The target is a HicB family toxin-antitoxin system protein from Actinomycetes, possibly a single domain of it.

Target sequence: MKKTYEAVVERDGRFWLIHVPAVDRWTQARHLREIDTMARDLVAVMLDIEPETITINIELRLPEDVTRHLSEAKRLREAAAKANSAAAKESRAAARALADQGLPLRDIGAALGISHQRAAQLLDKSA

Starting binder sequence: NDAFVAGLSPRSQASWAIVEILAEQIEVYGEKARVLGDARARRVAEDTTERRDKLIAVILRRMQ

Modelled complex:
């Protein structure tokens, strides 16, 4: 049964610096695609075990500004989803208000700038 | 040299390519440690040296 080892990776000049905490040793790779090979070899050599028994889980540490940008993008996407949901709720409320005033579907659609079929859909979900 | 490498099995030739990469890395991190007094670079150079030596021993063991 294979055992999983964590490899913590960060950029250091022209190398990707690799730390494997389980053996508390460092190695390096020139390219990201080489990290698994280098970390696997490190573990295999230090523990004197077959590379085939080793699974490497790579934790890539990105620069703080990259992480901040990715977090902000996620926040903005979530805010947009929330805003879209709120807008849909307001549209349903508008259709309901007009229906409560006795307007037929065609007039509700015309007032809201939508088809009467779309207006019916809004009223169905507002129930 | 090339004659030594050519005498290795395909598996050991792949391992020797890693030995050569580690040798370059030892030089880079050793210089950084000496020039800057950088404790992390020194640790990296030491760990890489240990790994290189162990890997060489593995390759030599396979030849026997």

All structures and effects on binding here are a model's predictions, not measurements.

## E50V and K54Y

In the binder's third helix, Glu50 forms a salt bridge with target Arg25 and packs against Met46, while Lys54 lies against target Val45 and Met46. The model estimates that E50V with K54Y diminishes binding. The mutant has no reliable pose. Losing the salt bridge may matter, but the two mutations cannot be separated.

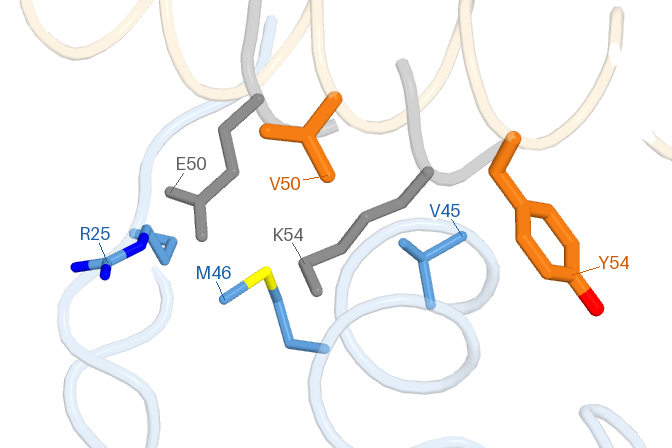
E50V and K54Y near target Arg25, Val45 and Met46, with old side chains gray, new ones orange and target residues blue. Each close-up shows one of several predicted models, with close polar atoms joined by dashes; some don't hold up in repeat predictions, and the text doesn't count them.

## Q25K

Binder Gln25, in the second helix, touches target Phe15 and Gln28 and hydrogen-bonds to the latter's backbone. With Q25K, the predicted hold on the target is looser. The model cannot place this mutant with confidence; a long, charged side chain may fit poorly here.

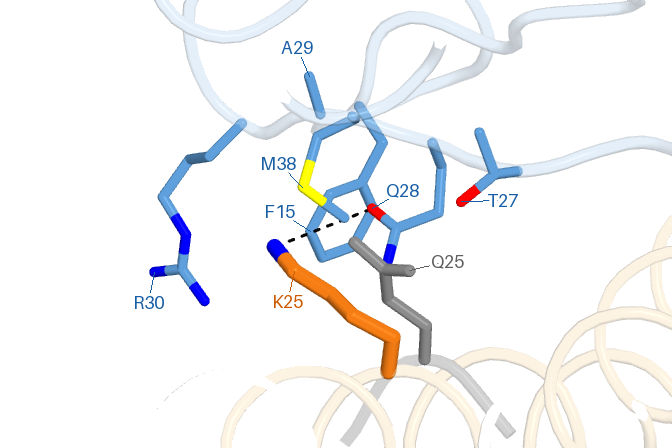
Q25K near target Phe15, Gln28 and Arg30.

## E50R

This mutation reverses the charge of binder Glu50, the partner of target Arg25. Against the working design, still the starting sequence, E50R is predicted to make a poorer binder. No dependable pose emerges, plausibly because arginine would repel Arg25.

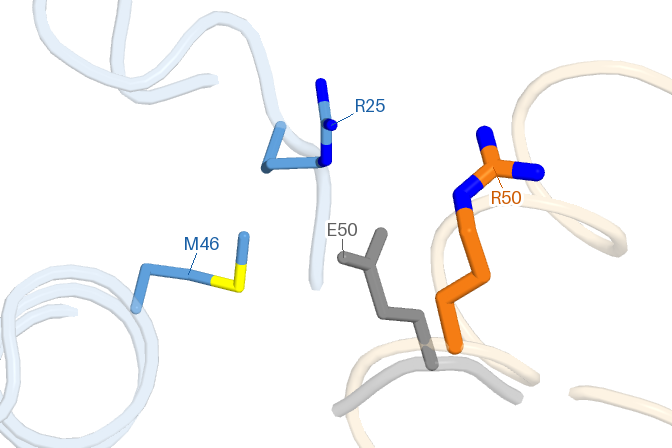
E50R near target Arg25 and Met46.

## R40L

Binder Arg40, in the third helix, pairs with target Glu10 and rests against Trp26. R40L is computed to bind more weakly than the working design. Its placement is uncertain. Leucine could offer greasy contact to the tryptophan but cannot replace the salt bridge, which may explain the loss.

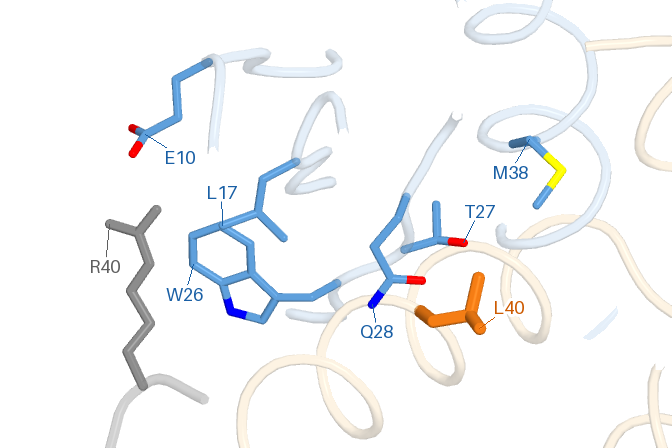
R40L, laid onto the earlier design's pose, near target Glu10, Leu17 and Trp26.

## K32R and E50R

Binder Lys32, in the second helix, forms a salt bridge with target Asp12, as binder Glu50 does with Arg25. There is reason to expect that K32R with E50R weakens binding. The model finds no convincing pose. E50R already does harm alone, so this says little about K32R.

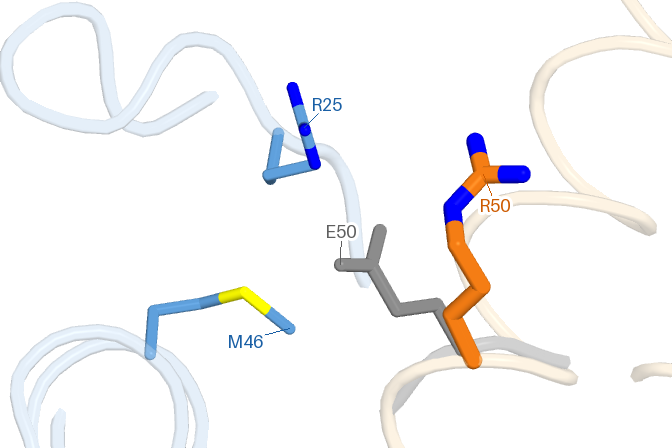
E50R near target Arg25 and Met46.

## Q25G and Y29F

Binder Tyr29 hydrogen-bonds to target Asp12 and packs against it, Phe15, Leu17 and Gln28. A helical turn away, binder Gln25 also meets Phe15 and Gln28. With Q25G and Y29F, predicted binding goes up sharply, and this mutant becomes the working design.

Phe29 gives up Asp12 but keeps the other contacts, while Gly25 only grazes the target. Binder Ile18 gains contact with target Thr37, and binder Ile21 gains packing against Met38 and a backbone hydrogen bond to Gln28. Trimming both side chains may let the helix settle closer, though neither mutation can be credited alone.

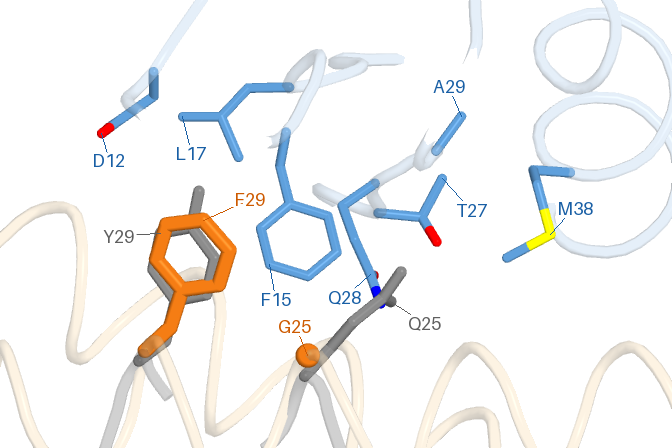
Q25G and Y29F near target Asp12, Phe15, Leu17 and Gln28.

## R43G

Binder Arg43, in the third helix, forms a salt bridge with target Asp24, hydrogen-bonds to its backbone and packs against Trp26, though it sits near the like-charged Arg25. The model estimates that R43G greatly diminishes binding. No trustworthy pose remains. Glycine removes the side chain and may also destabilize the helix.

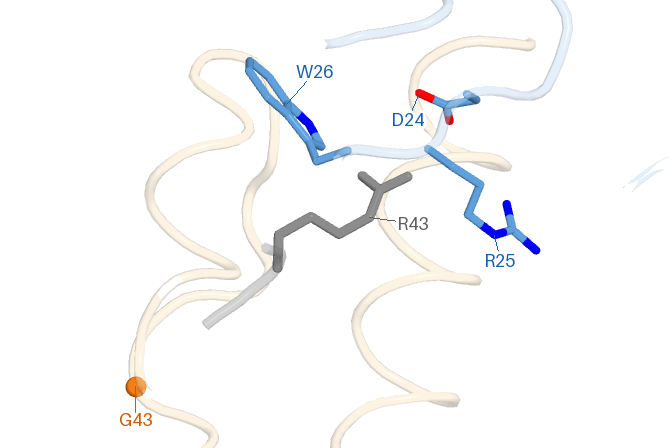
R43G, laid onto the earlier design's pose, near target Asp24, Arg25 and Trp26.

## R43N and T48V

Binder Arg43 engages target Asp24 and Trp26, while binder Thr48, in the same helix, only brushes Trp26, Thr27 and Gln28. With R43N and T48V, the predicted hold is neither much tighter nor much looser, and the working design stays.

Asn43 makes no lasting contact, and Val48 touches as lightly as threonine. Arginine's contacts thus appear dispensable, at least alongside Val48. They do not explain why this pair fares so differently from R43G.

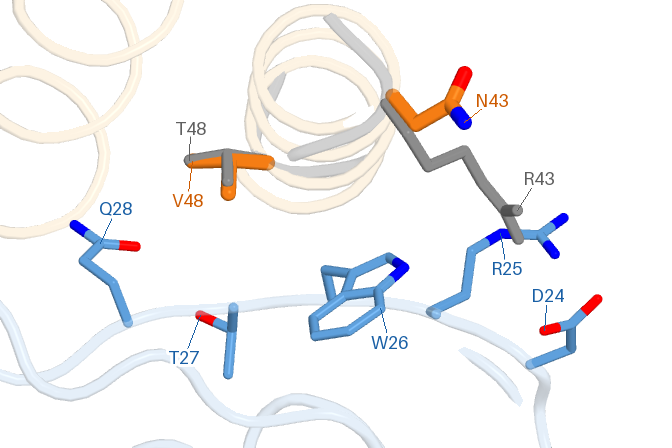
R43N and T48V near target Asp24, Trp26, Thr27 and Gln28.

## V58I

Binder Val58, late in the third helix, has no consistent contact with the target. Against the working design, V58I is predicted to make a better binder, and it is carried forward.

Ile58 just reaches target Val45, while binder Leu55 loses its packing against Asp41 and Val45. These contacts do not readily explain the gain, though isoleucine generally suits a helix better than valine.

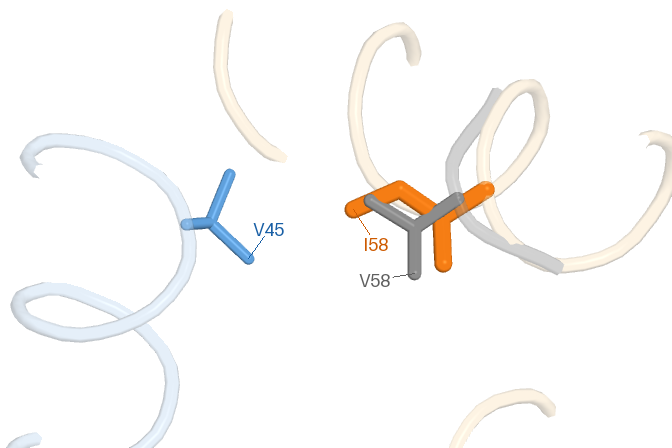
V58I near target Val45.

## E50I

Binder Glu50 still pairs with target Arg25 and lies against Met46. E50I is computed to bind more weakly than the working design.

Ile50 keeps the Met46 contact, and binder Asp47 takes up a salt bridge with Arg25. Binder Thr48 and Arg51 gain contacts with target Gln28 and Thr27, respectively, but Asp47 comes off target Trp26 and binder Lys54 off Met46. The rearrangement apparently fails to make up for the glutamate.

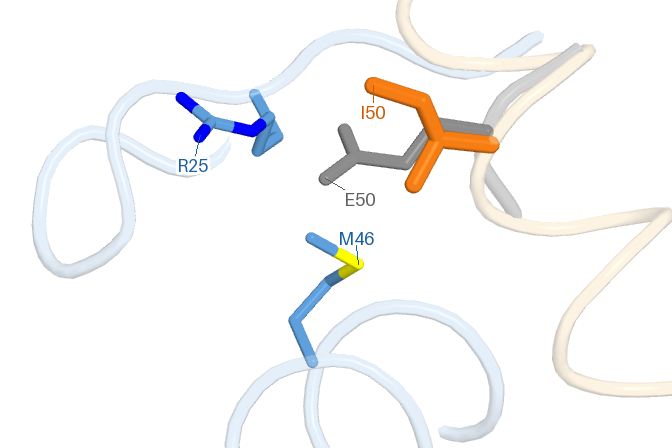
E50I near target Arg25 and Met46.

## E50Y

Here an aromatic ring replaces binder Glu50, beside target Arg25 and Met46. There is reason to expect that E50Y makes binding weaker.

Tyr50 packs against Met46, and binder Asp47 again pairs with Arg25. Binder Lys54 loses Met46, and binder Arg51 trades packing on target Met38 for Val45. As with isoleucine, nonpolar contact seems an incomplete substitute for the charge.

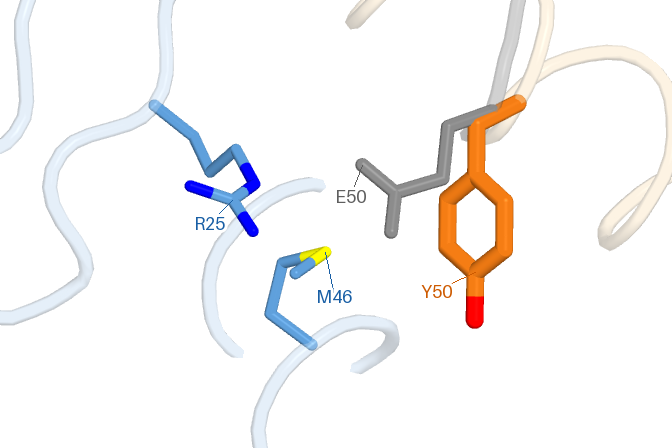
E50Y near target Arg25 and Met46.

## E50S

Serine is short and polar, whereas binder Glu50 reaches both target Arg25 and Met46. With E50S, predicted binding drops steeply.

Ser50 holds on to neither residue. Isoleucine and tyrosine keep Met46 and cost less, suggesting that both charge and packing count here.

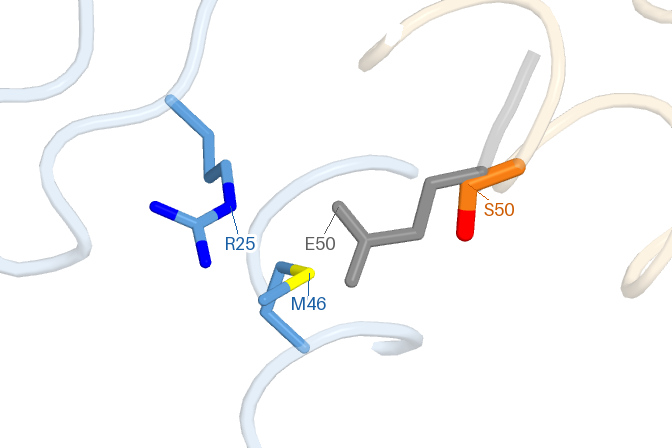
E50S near target Arg25 and Met46.

## R51Q

Binder Arg51, midway along the third helix, hydrogen-bonds to target Thr27 and the Met38 backbone, forms a salt bridge with Asp41, and packs against Met38, Asp41 and Leu42. The model estimates that R51Q boosts binding, and the mutant becomes the working design.

Gln51 keeps the hydrogen bonds, replaces the salt bridge with a hydrogen bond to Asp41, and packs against Leu42 and Val45. Binder Leu55 regains contact with Asp41. Binder Glu24 now pairs with target Arg30, which binder Ile21 leaves. A smaller, neutral amide probably satisfies this partly hydrophobic site without the cost of burying a charge.

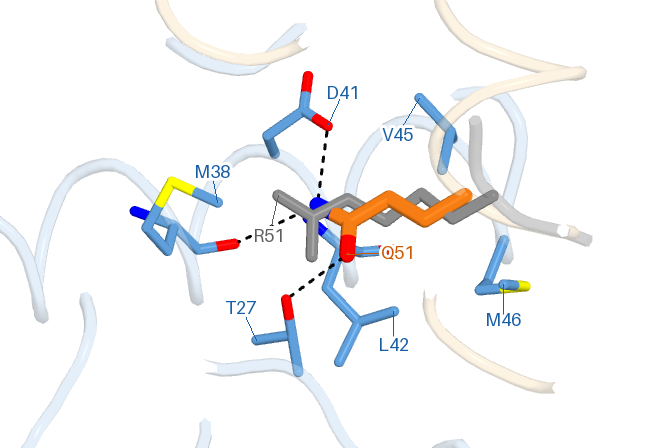
R51Q near target Thr27, Met38, Asp41, Leu42 and Val45.

## R43I

This mutation puts a branched, nonpolar residue in place of binder Arg43, which meets target Asp24 and Trp26. The predicted hold with R43I is much looser.

The model cannot settle on a pose. Since asparagine is tolerated alongside T48V, lost contacts alone seem an insufficient reason. The position may prefer a polar side chain, which neither isoleucine nor glycine offers.

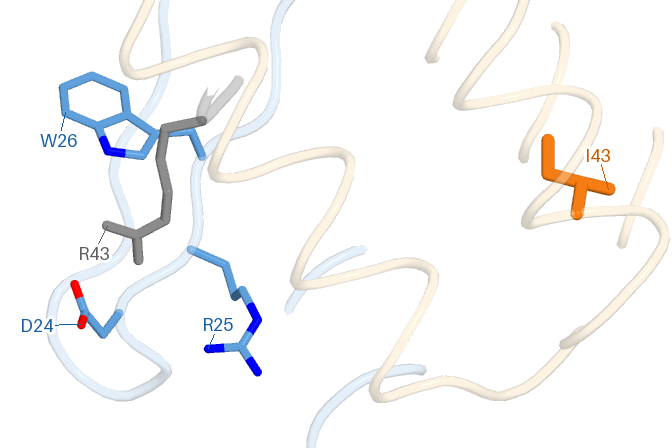
R43I, laid onto the earlier design's pose, near target Asp24, Arg25 and Trp26.

## F29I and L55K

Binder Phe29 packs against target Phe15, Leu17 and Gln28, and binder Leu55 against Asp41 and Val45. Against the working design, F29I with L55K is predicted to make a far poorer binder.

No credible pose is found. One mutation removes an aromatic ring and the other puts charge at a packing site, so either could be responsible.

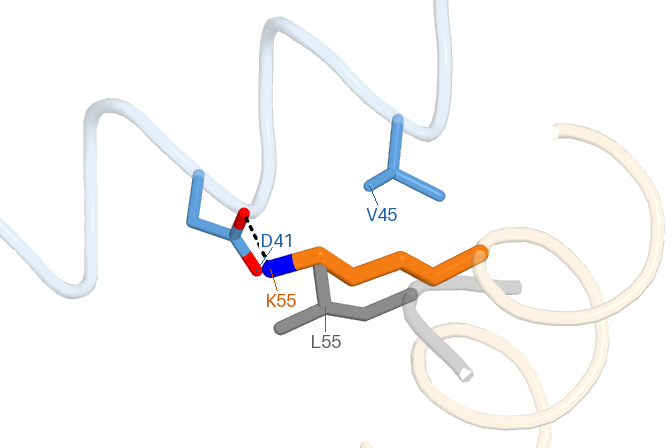
L55K near target Asp41 and Val45.

## L55K

Only binder Leu55, which rests on target Asp41 and Val45, changes here. L55K is computed to bind far more weakly than the working design.

The pose is again unresolved. Lysine could in principle pair with Asp41, but the site seems to need leucine's hydrophobic bulk. This mutation suffices to explain the previous mutant, leaving the effect of F29I unknown.

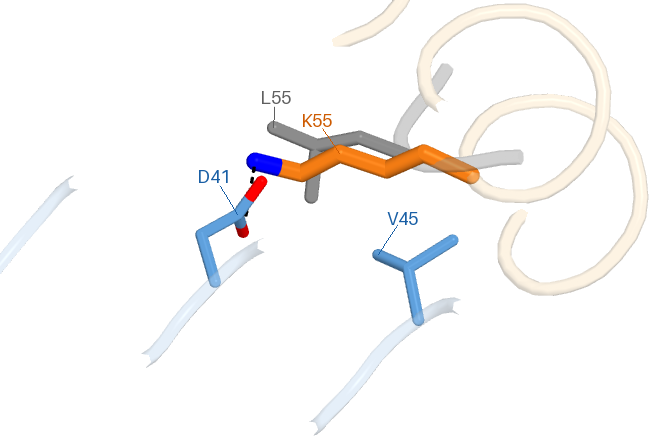
L55K near target Asp41 and Val45.

## What the predictions favor

The best design carries Q25G, Y29F, R51Q and V58I. It is predicted to bind far better than the start, with a confidently modelled interface.

Final binder sequence: NDAFVAGLSPRSQASWAIVEILAEGIEVFGEKARVLGDARARRVAEDTTEQRDKLIAIILRRMQ

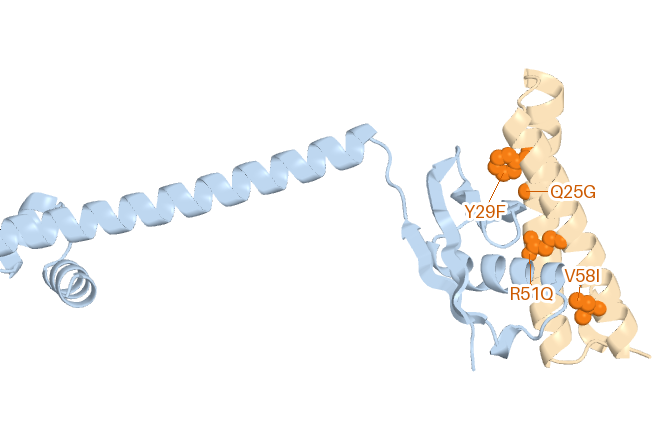
The final complex, with the target pale blue, the binder pale orange and side chains that differ from the start as orange spheres.

On the binder's second helix, the predictions favor Gly25 together with Phe29, whose ring meets target Phe15 and Leu17. Nonpolar Ile18, Ile21 and Leu22 cover target Met38, though they were never varied.

On the third helix, they favor neutral Gln51 for hydrogen bonding to target Thr27, Asp41 and the Met38 backbone, with hydrophobic Leu55 and Ile58 toward target Val45. Binder Val44 and Asp47, also untested, lie against target Trp26.

Charge pairing appears to matter at binder Arg40, opposite target Glu10, and especially at binder Glu50, opposite Arg25, where every replacement tried lowers predicted binding. Binder position 43 seems to want a polar residue, with arginine the best supported.

The predictions argue against lysine at binder positions 25 and 55, leucine at 40, glycine or isoleucine at 43, and giving up the glutamate at 50.